# A helical minibinder against FlhD

The starting design was a 92-residue helical minibinder that lay with its first two helices against FlhD, a flagellar transcriptional regulator from Burkholderia mallei. All structures and effects described here came from computation, not experiment.

Target sequence: MSATSEMLAEINEVNLSYLLLAQRLLREDKAMGMFRMGISEELADVLVNLTLAQTVKLAASNQMLCRFRFDDHALLSSLADKGRSSAVSHAHSAILMAGQPVESLR

Starting design: SMLERAKELFVEDMKNGTPLEKQISVVNFIKFMQDQKRKSGSDKPFNTMMEALSELSEELPEEVLEIVRNFLSSLSPAEREFAEEFLKRAQN

On binder helix 1, M2 and L9 covered parts of target A31 to F35, while R5 and D13 formed salt bridges with target D29 and R36. Helix 2 gathered N28, F29 and F32 around target F35 and set L20 against target L75 and L79. Helix 4 touched target S85 and I95.

Each trial altered the working design, meaning the best found so far.

## The margins and position 20

Trial 1, K37→F in binder helix 2, made no appreciable predicted difference. Neither side chain held a steady contact with FlhD, although the binder shifted and helix 4 reached target L96 and Q100. The change was not kept.

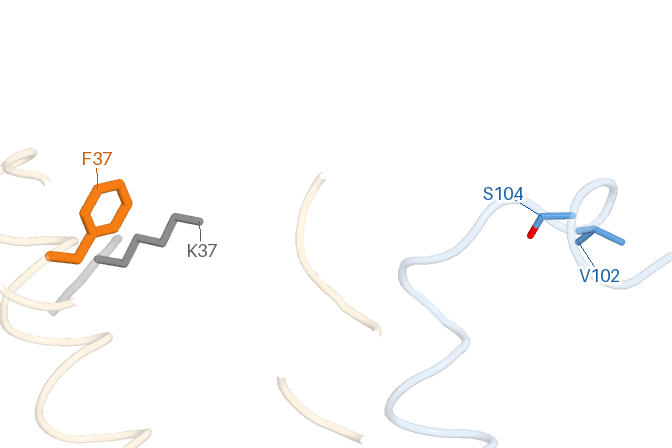
K37→F near target V102 and S104, with the old side chain gray, the new one orange and target residues blue. Only one of the repeated predictions is pictured each time, with dashes for its possible hydrogen bonds; the text counts only contacts that most of the models share.

Trial 2 combined K37→Y with S74→D in helix 4, and the modelled interface improved. Neither position engaged the target steadily before or after, but the binder moved, bringing its F10 onto target F35 and its F32 onto target A31. Both changes entered the working design, their separate contributions unresolved.

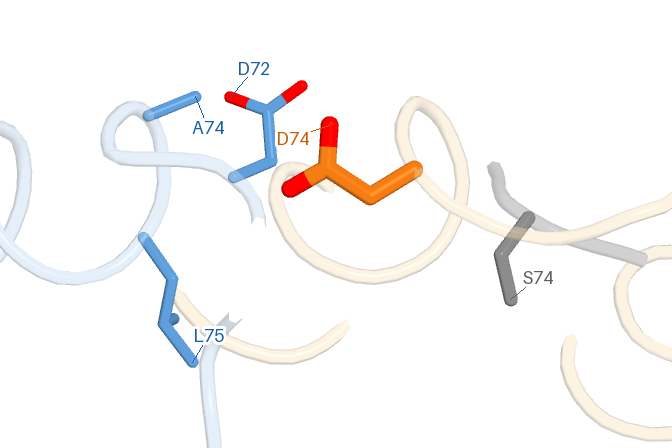
S74→D near target D72, A74 and L75, with the old binder overlaid on the new pose.

In trial 3, F10→Y in helix 1 and L20→M in helix 2 were predicted to be tolerated, without benefit. Tyrosine preserved the aromatic contact with target F35, while methionine, hydrophobic like leucine, retained target L79 and added F70. The pair was set aside.

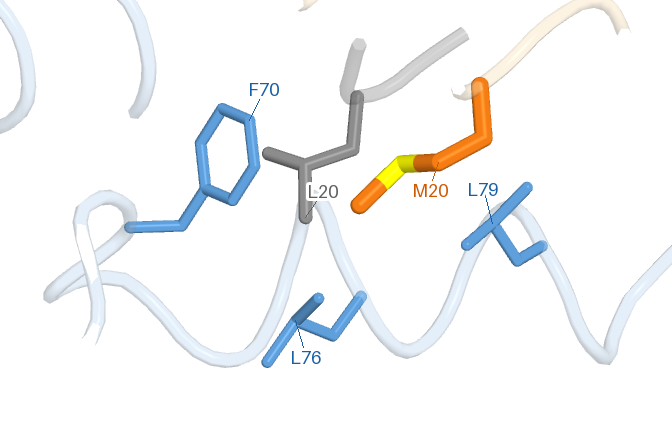
L20→M near target F70, L76 and L79, with the old binder overlaid on the new pose.

Trial 4, T18→D in the loop before helix 2, brought a predicted loss and was dropped. Neither residue had a lasting target contact. The binder shifted and its F10 left target F35, so the added charge may have acted indirectly.

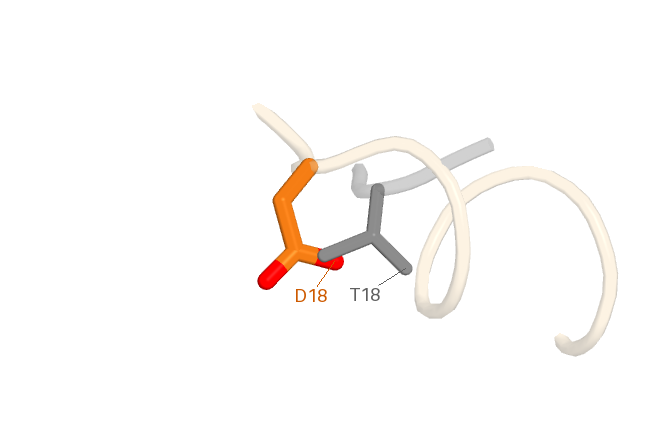
T18→D, with the old binder overlaid on the new pose and no target residue close enough to draw.

Trial 5, E62→Y in helix 4, gave a predicted gain and was carried forward. Neither glutamate nor tyrosine contacted FlhD steadily. Binder F71 replaced I67 against target L75, but the contacts offered no clear explanation.

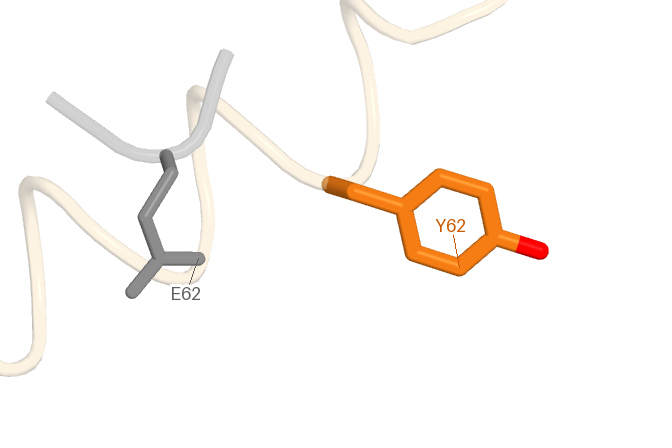
E62→Y, with the old binder overlaid on the new pose and no target residue nearby.

## Helix 2 and the preceding loop

With N28→Y in trial 6, the modelled interface improved. In the middle of helix 2, asparagine had rested on target F35 and hydrogen-bonded to its backbone and to target R69. Tyrosine spread across target M34, F35 and G38 and bonded to the backbone of M34 and I39. Its long, hydroxyl-tipped side chain probably suited this junction of helix and loop, where backbone groups lay beside nonpolar surface. The binder also resettled, placing its A6 on target F35, and the change was kept.

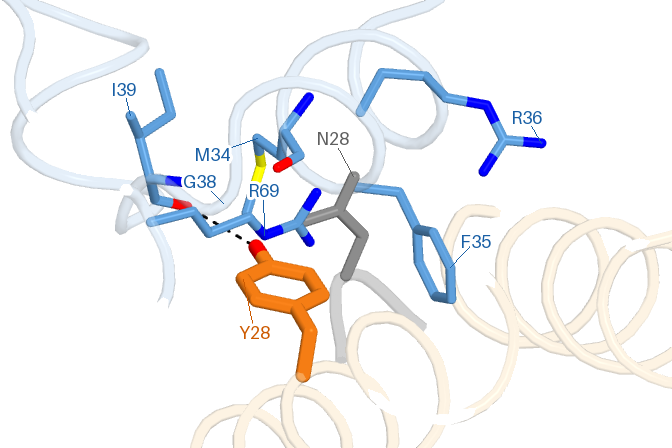
N28→Y among target M34, F35, R36, G38, I39 and R69.

Trial 7, T18→N, yielded a slight predicted gain and joined the working design. This loop position still lacked a steady target partner. Since the similarly shaped aspartate had fared badly in an earlier design, charge may have mattered more than size.

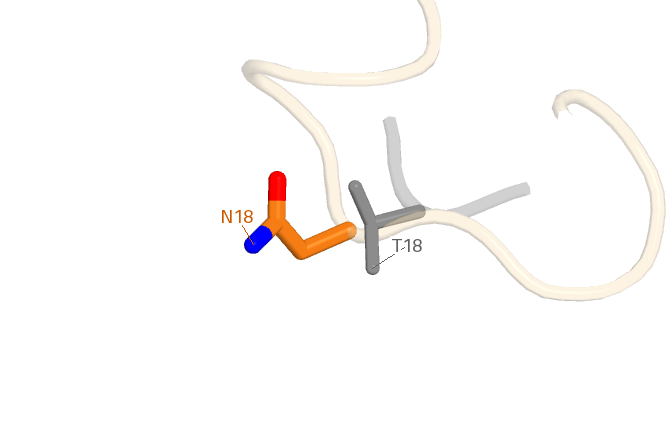
T18→N, with no target residue close enough to draw.

Trial 8 made the reversion Y28→N, and the modelled interface deteriorated. Asparagine recovered its hydrogen bonds to target F35 and R69 but gave up those to M34 and I39, along with the ring's broader packing. This supported the reading of trial 6, and tyrosine stayed.

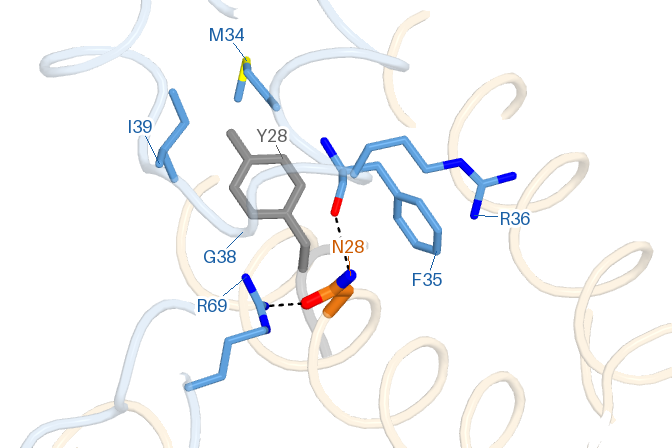
Y28→N among target M34, F35, R36, G38, I39 and R69.

In trial 9, L20→E was predicted to be severely damaging and was rejected. Leucine had lain against target F70 and L75, whereas the glutamate variant could not be placed reliably on FlhD. The likely cause was the cost of burying a charge against a nonpolar patch, consistent with the earlier tolerance of methionine.

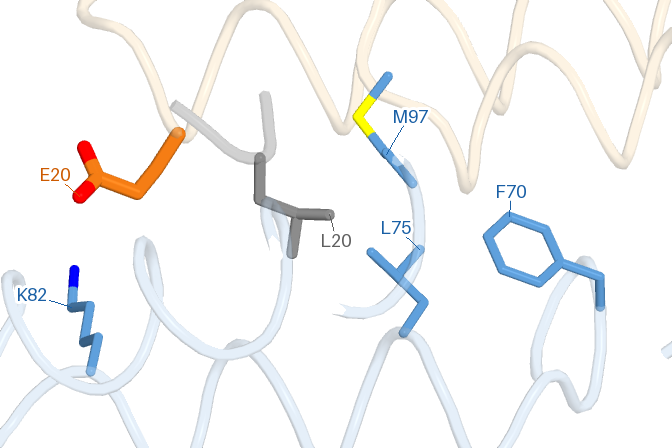
L20→E with target F70, L75, K82 and M97.

## Helices 2 and 4

Trial 10 paired Y28→N with D74→S and produced a large predicted loss, so neither was kept. Position 28 exchanged contacts as in trial 8, while serine only grazed target R106. The loss exceeded that from Y28→N alone, suggesting that binder D74 helped, at least alongside N28, despite having no steady target contact.

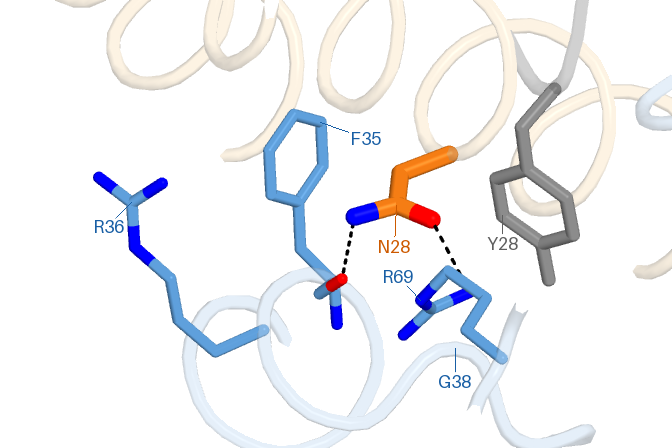
Y28→N near target F35, R36, G38 and R69, with the old binder overlaid on the new pose.

Trial 11, Q23→V in helix 2 with D74→Y, left the prediction essentially level. Where neither old residue had a steady partner, valine met target F70, L75 and M97, and tyrosine touched target F70 and hydrogen-bonded to D72. Additional contacts did not amount to a better design, and neither change was adopted.

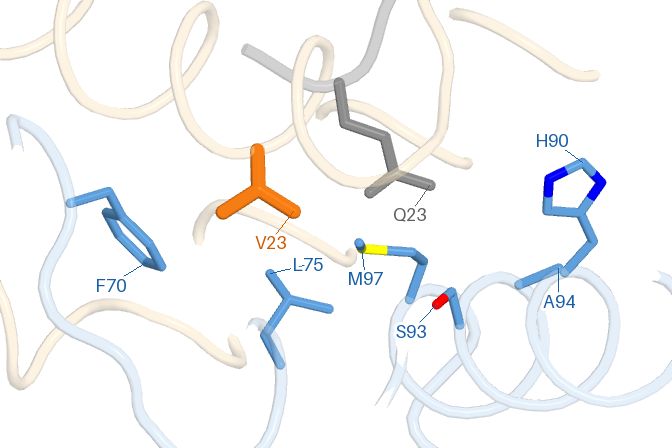
Q23→V among target F70, L75, H90, S93, A94 and M97.

## Helix 1 and the far end of helix 2

Trial 12 tested F10→Y alone, which was predicted to be neutral and was not retained. Either ring lay against target F35, so the hydroxyl apparently added little. Binder M2 lost its packing with target K30 and A31, as did binder R5 with target D29, at no evident net cost.

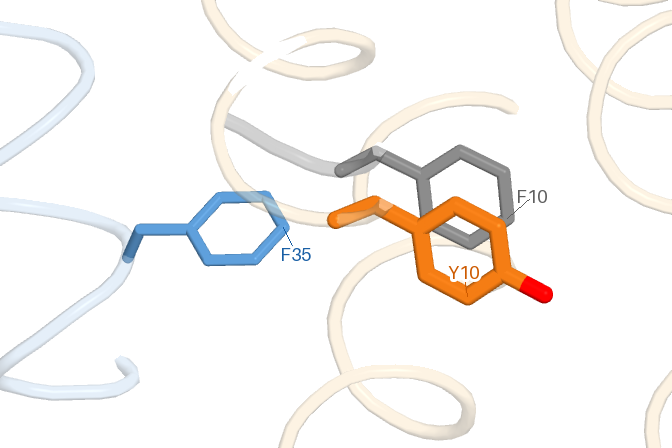
F10→Y beside target F35.

Trial 13, R38→N late in helix 2, brought neither predicted gain nor loss. Arginine had only brushed target E42, and asparagine made no lasting contact, so there was probably little attraction to lose. The working design kept arginine.

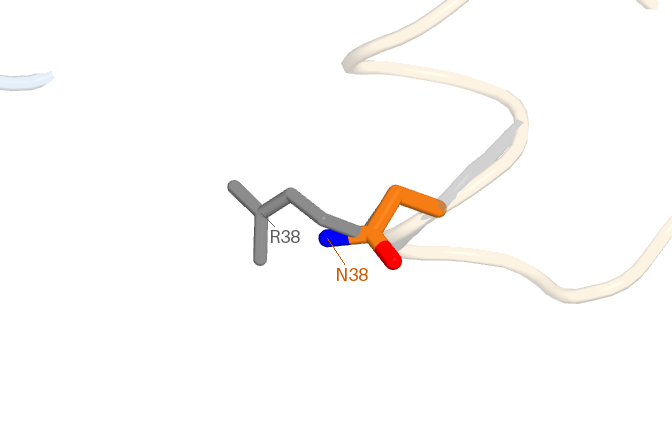
R38→N, with the old binder overlaid on the new pose and no target residue nearby.

In trial 14, M2→L at the start of helix 1 was predicted to be tolerated but offered no advance. Methionine had spanned target K30, A31 and M34, whereas the shorter leucine reached only A31. New helix 4 contacts with target H90 and M97 may have compensated. Methionine remained.

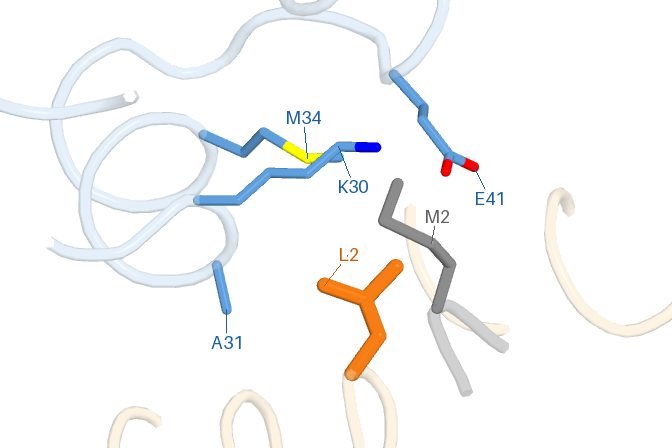
M2→L near target K30, A31, M34 and E41.

Trial 15 joined A6→V to Q23→S, and the modelled interface held about even. Valine touched target F35 as alanine had, suggesting room for a slightly larger nonpolar group. Serine skimmed target H90 and A94, where glutamine had held no steady contact. Neither change was carried forward.

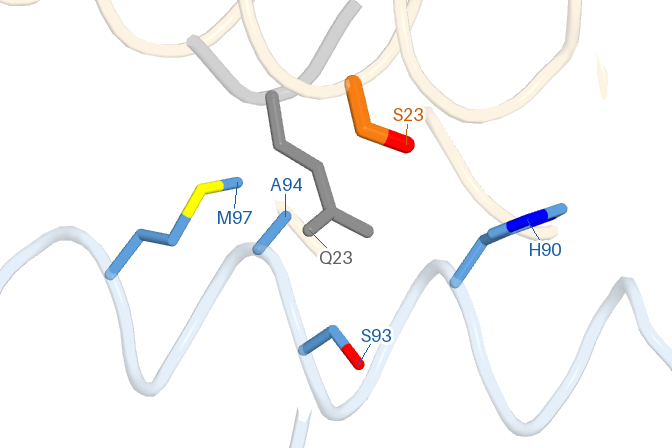
Q23→S near target H90, S93, A94 and M97.

Trial 16, D13→Y in helix 1, was predicted to be damaging and was discarded. A salt bridge with target R36 gave way to packing against target F35, and the binder shifted. Binder M2 and R5 also lost contacts, but those losses had been tolerated in trial 12, making the missing charge pair the likelier cause.

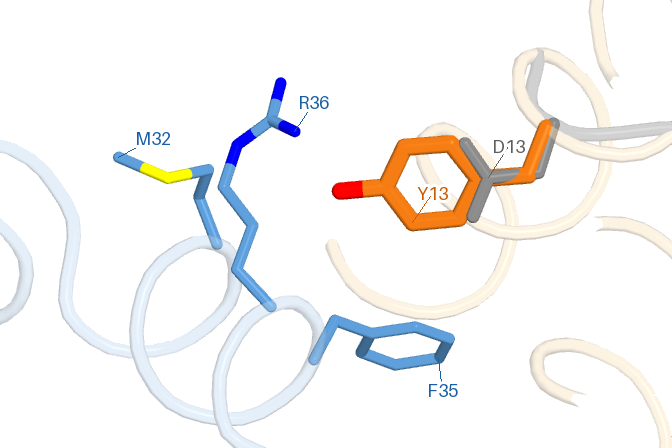
D13→Y near target M32, F35 and R36, with the old binder overlaid on the new pose.

## The whole interface

The best design was the one reached in trial 7, carrying T18→N, N28→Y, K37→Y, E62→Y and S74→D. It represented a large predicted gain over the start, although its interface was modelled with only moderate confidence. Of the changed residues, only Y28 contacted the target steadily.

Final design: SMLERAKELFVEDMKNGNPLEKQISVVYFIKFMQDQYRKSGSDKPFNTMMEALSELSEELPYEVLEIVRNFLSDLSPAEREFAEEFLKRAQN

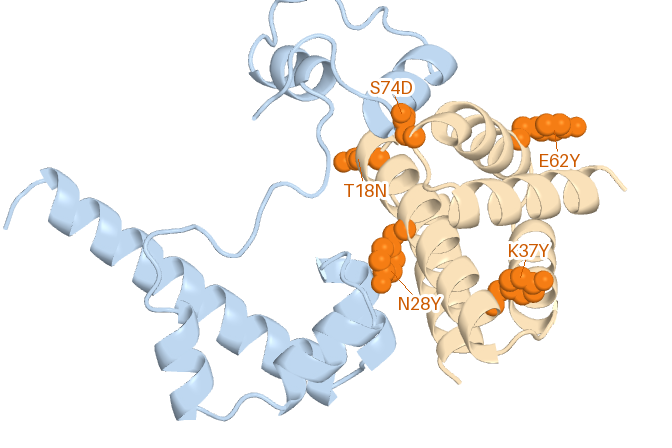
The final complex, with the target pale blue, the binder pale orange and side chains that differ from the start as orange spheres.

The predictions favored a binder that surrounded target M34 and F35 with nonpolar and aromatic side chains, here A6, L9, F10, Y28, F29 and F32. Tyrosine was preferred to asparagine at position 28, probably because it combined broad packing with hydrogen bonds to the target backbone. A second patch, target F70 and L75, called for a hydrophobic residue at binder position 20. Complementary charges bordered the main patch: binder D13 with target R36 and, though never varied, binder R5 with target D29 and binder K39 with target E41 and E42.

The predictions argued against glutamate at binder position 20, aspartate at 18, and trading the D13 salt bridge for another aromatic contact. They also favored retaining the binder's N18, Y62 and the Y37 and D74 pair, for reasons that direct contacts did not reveal.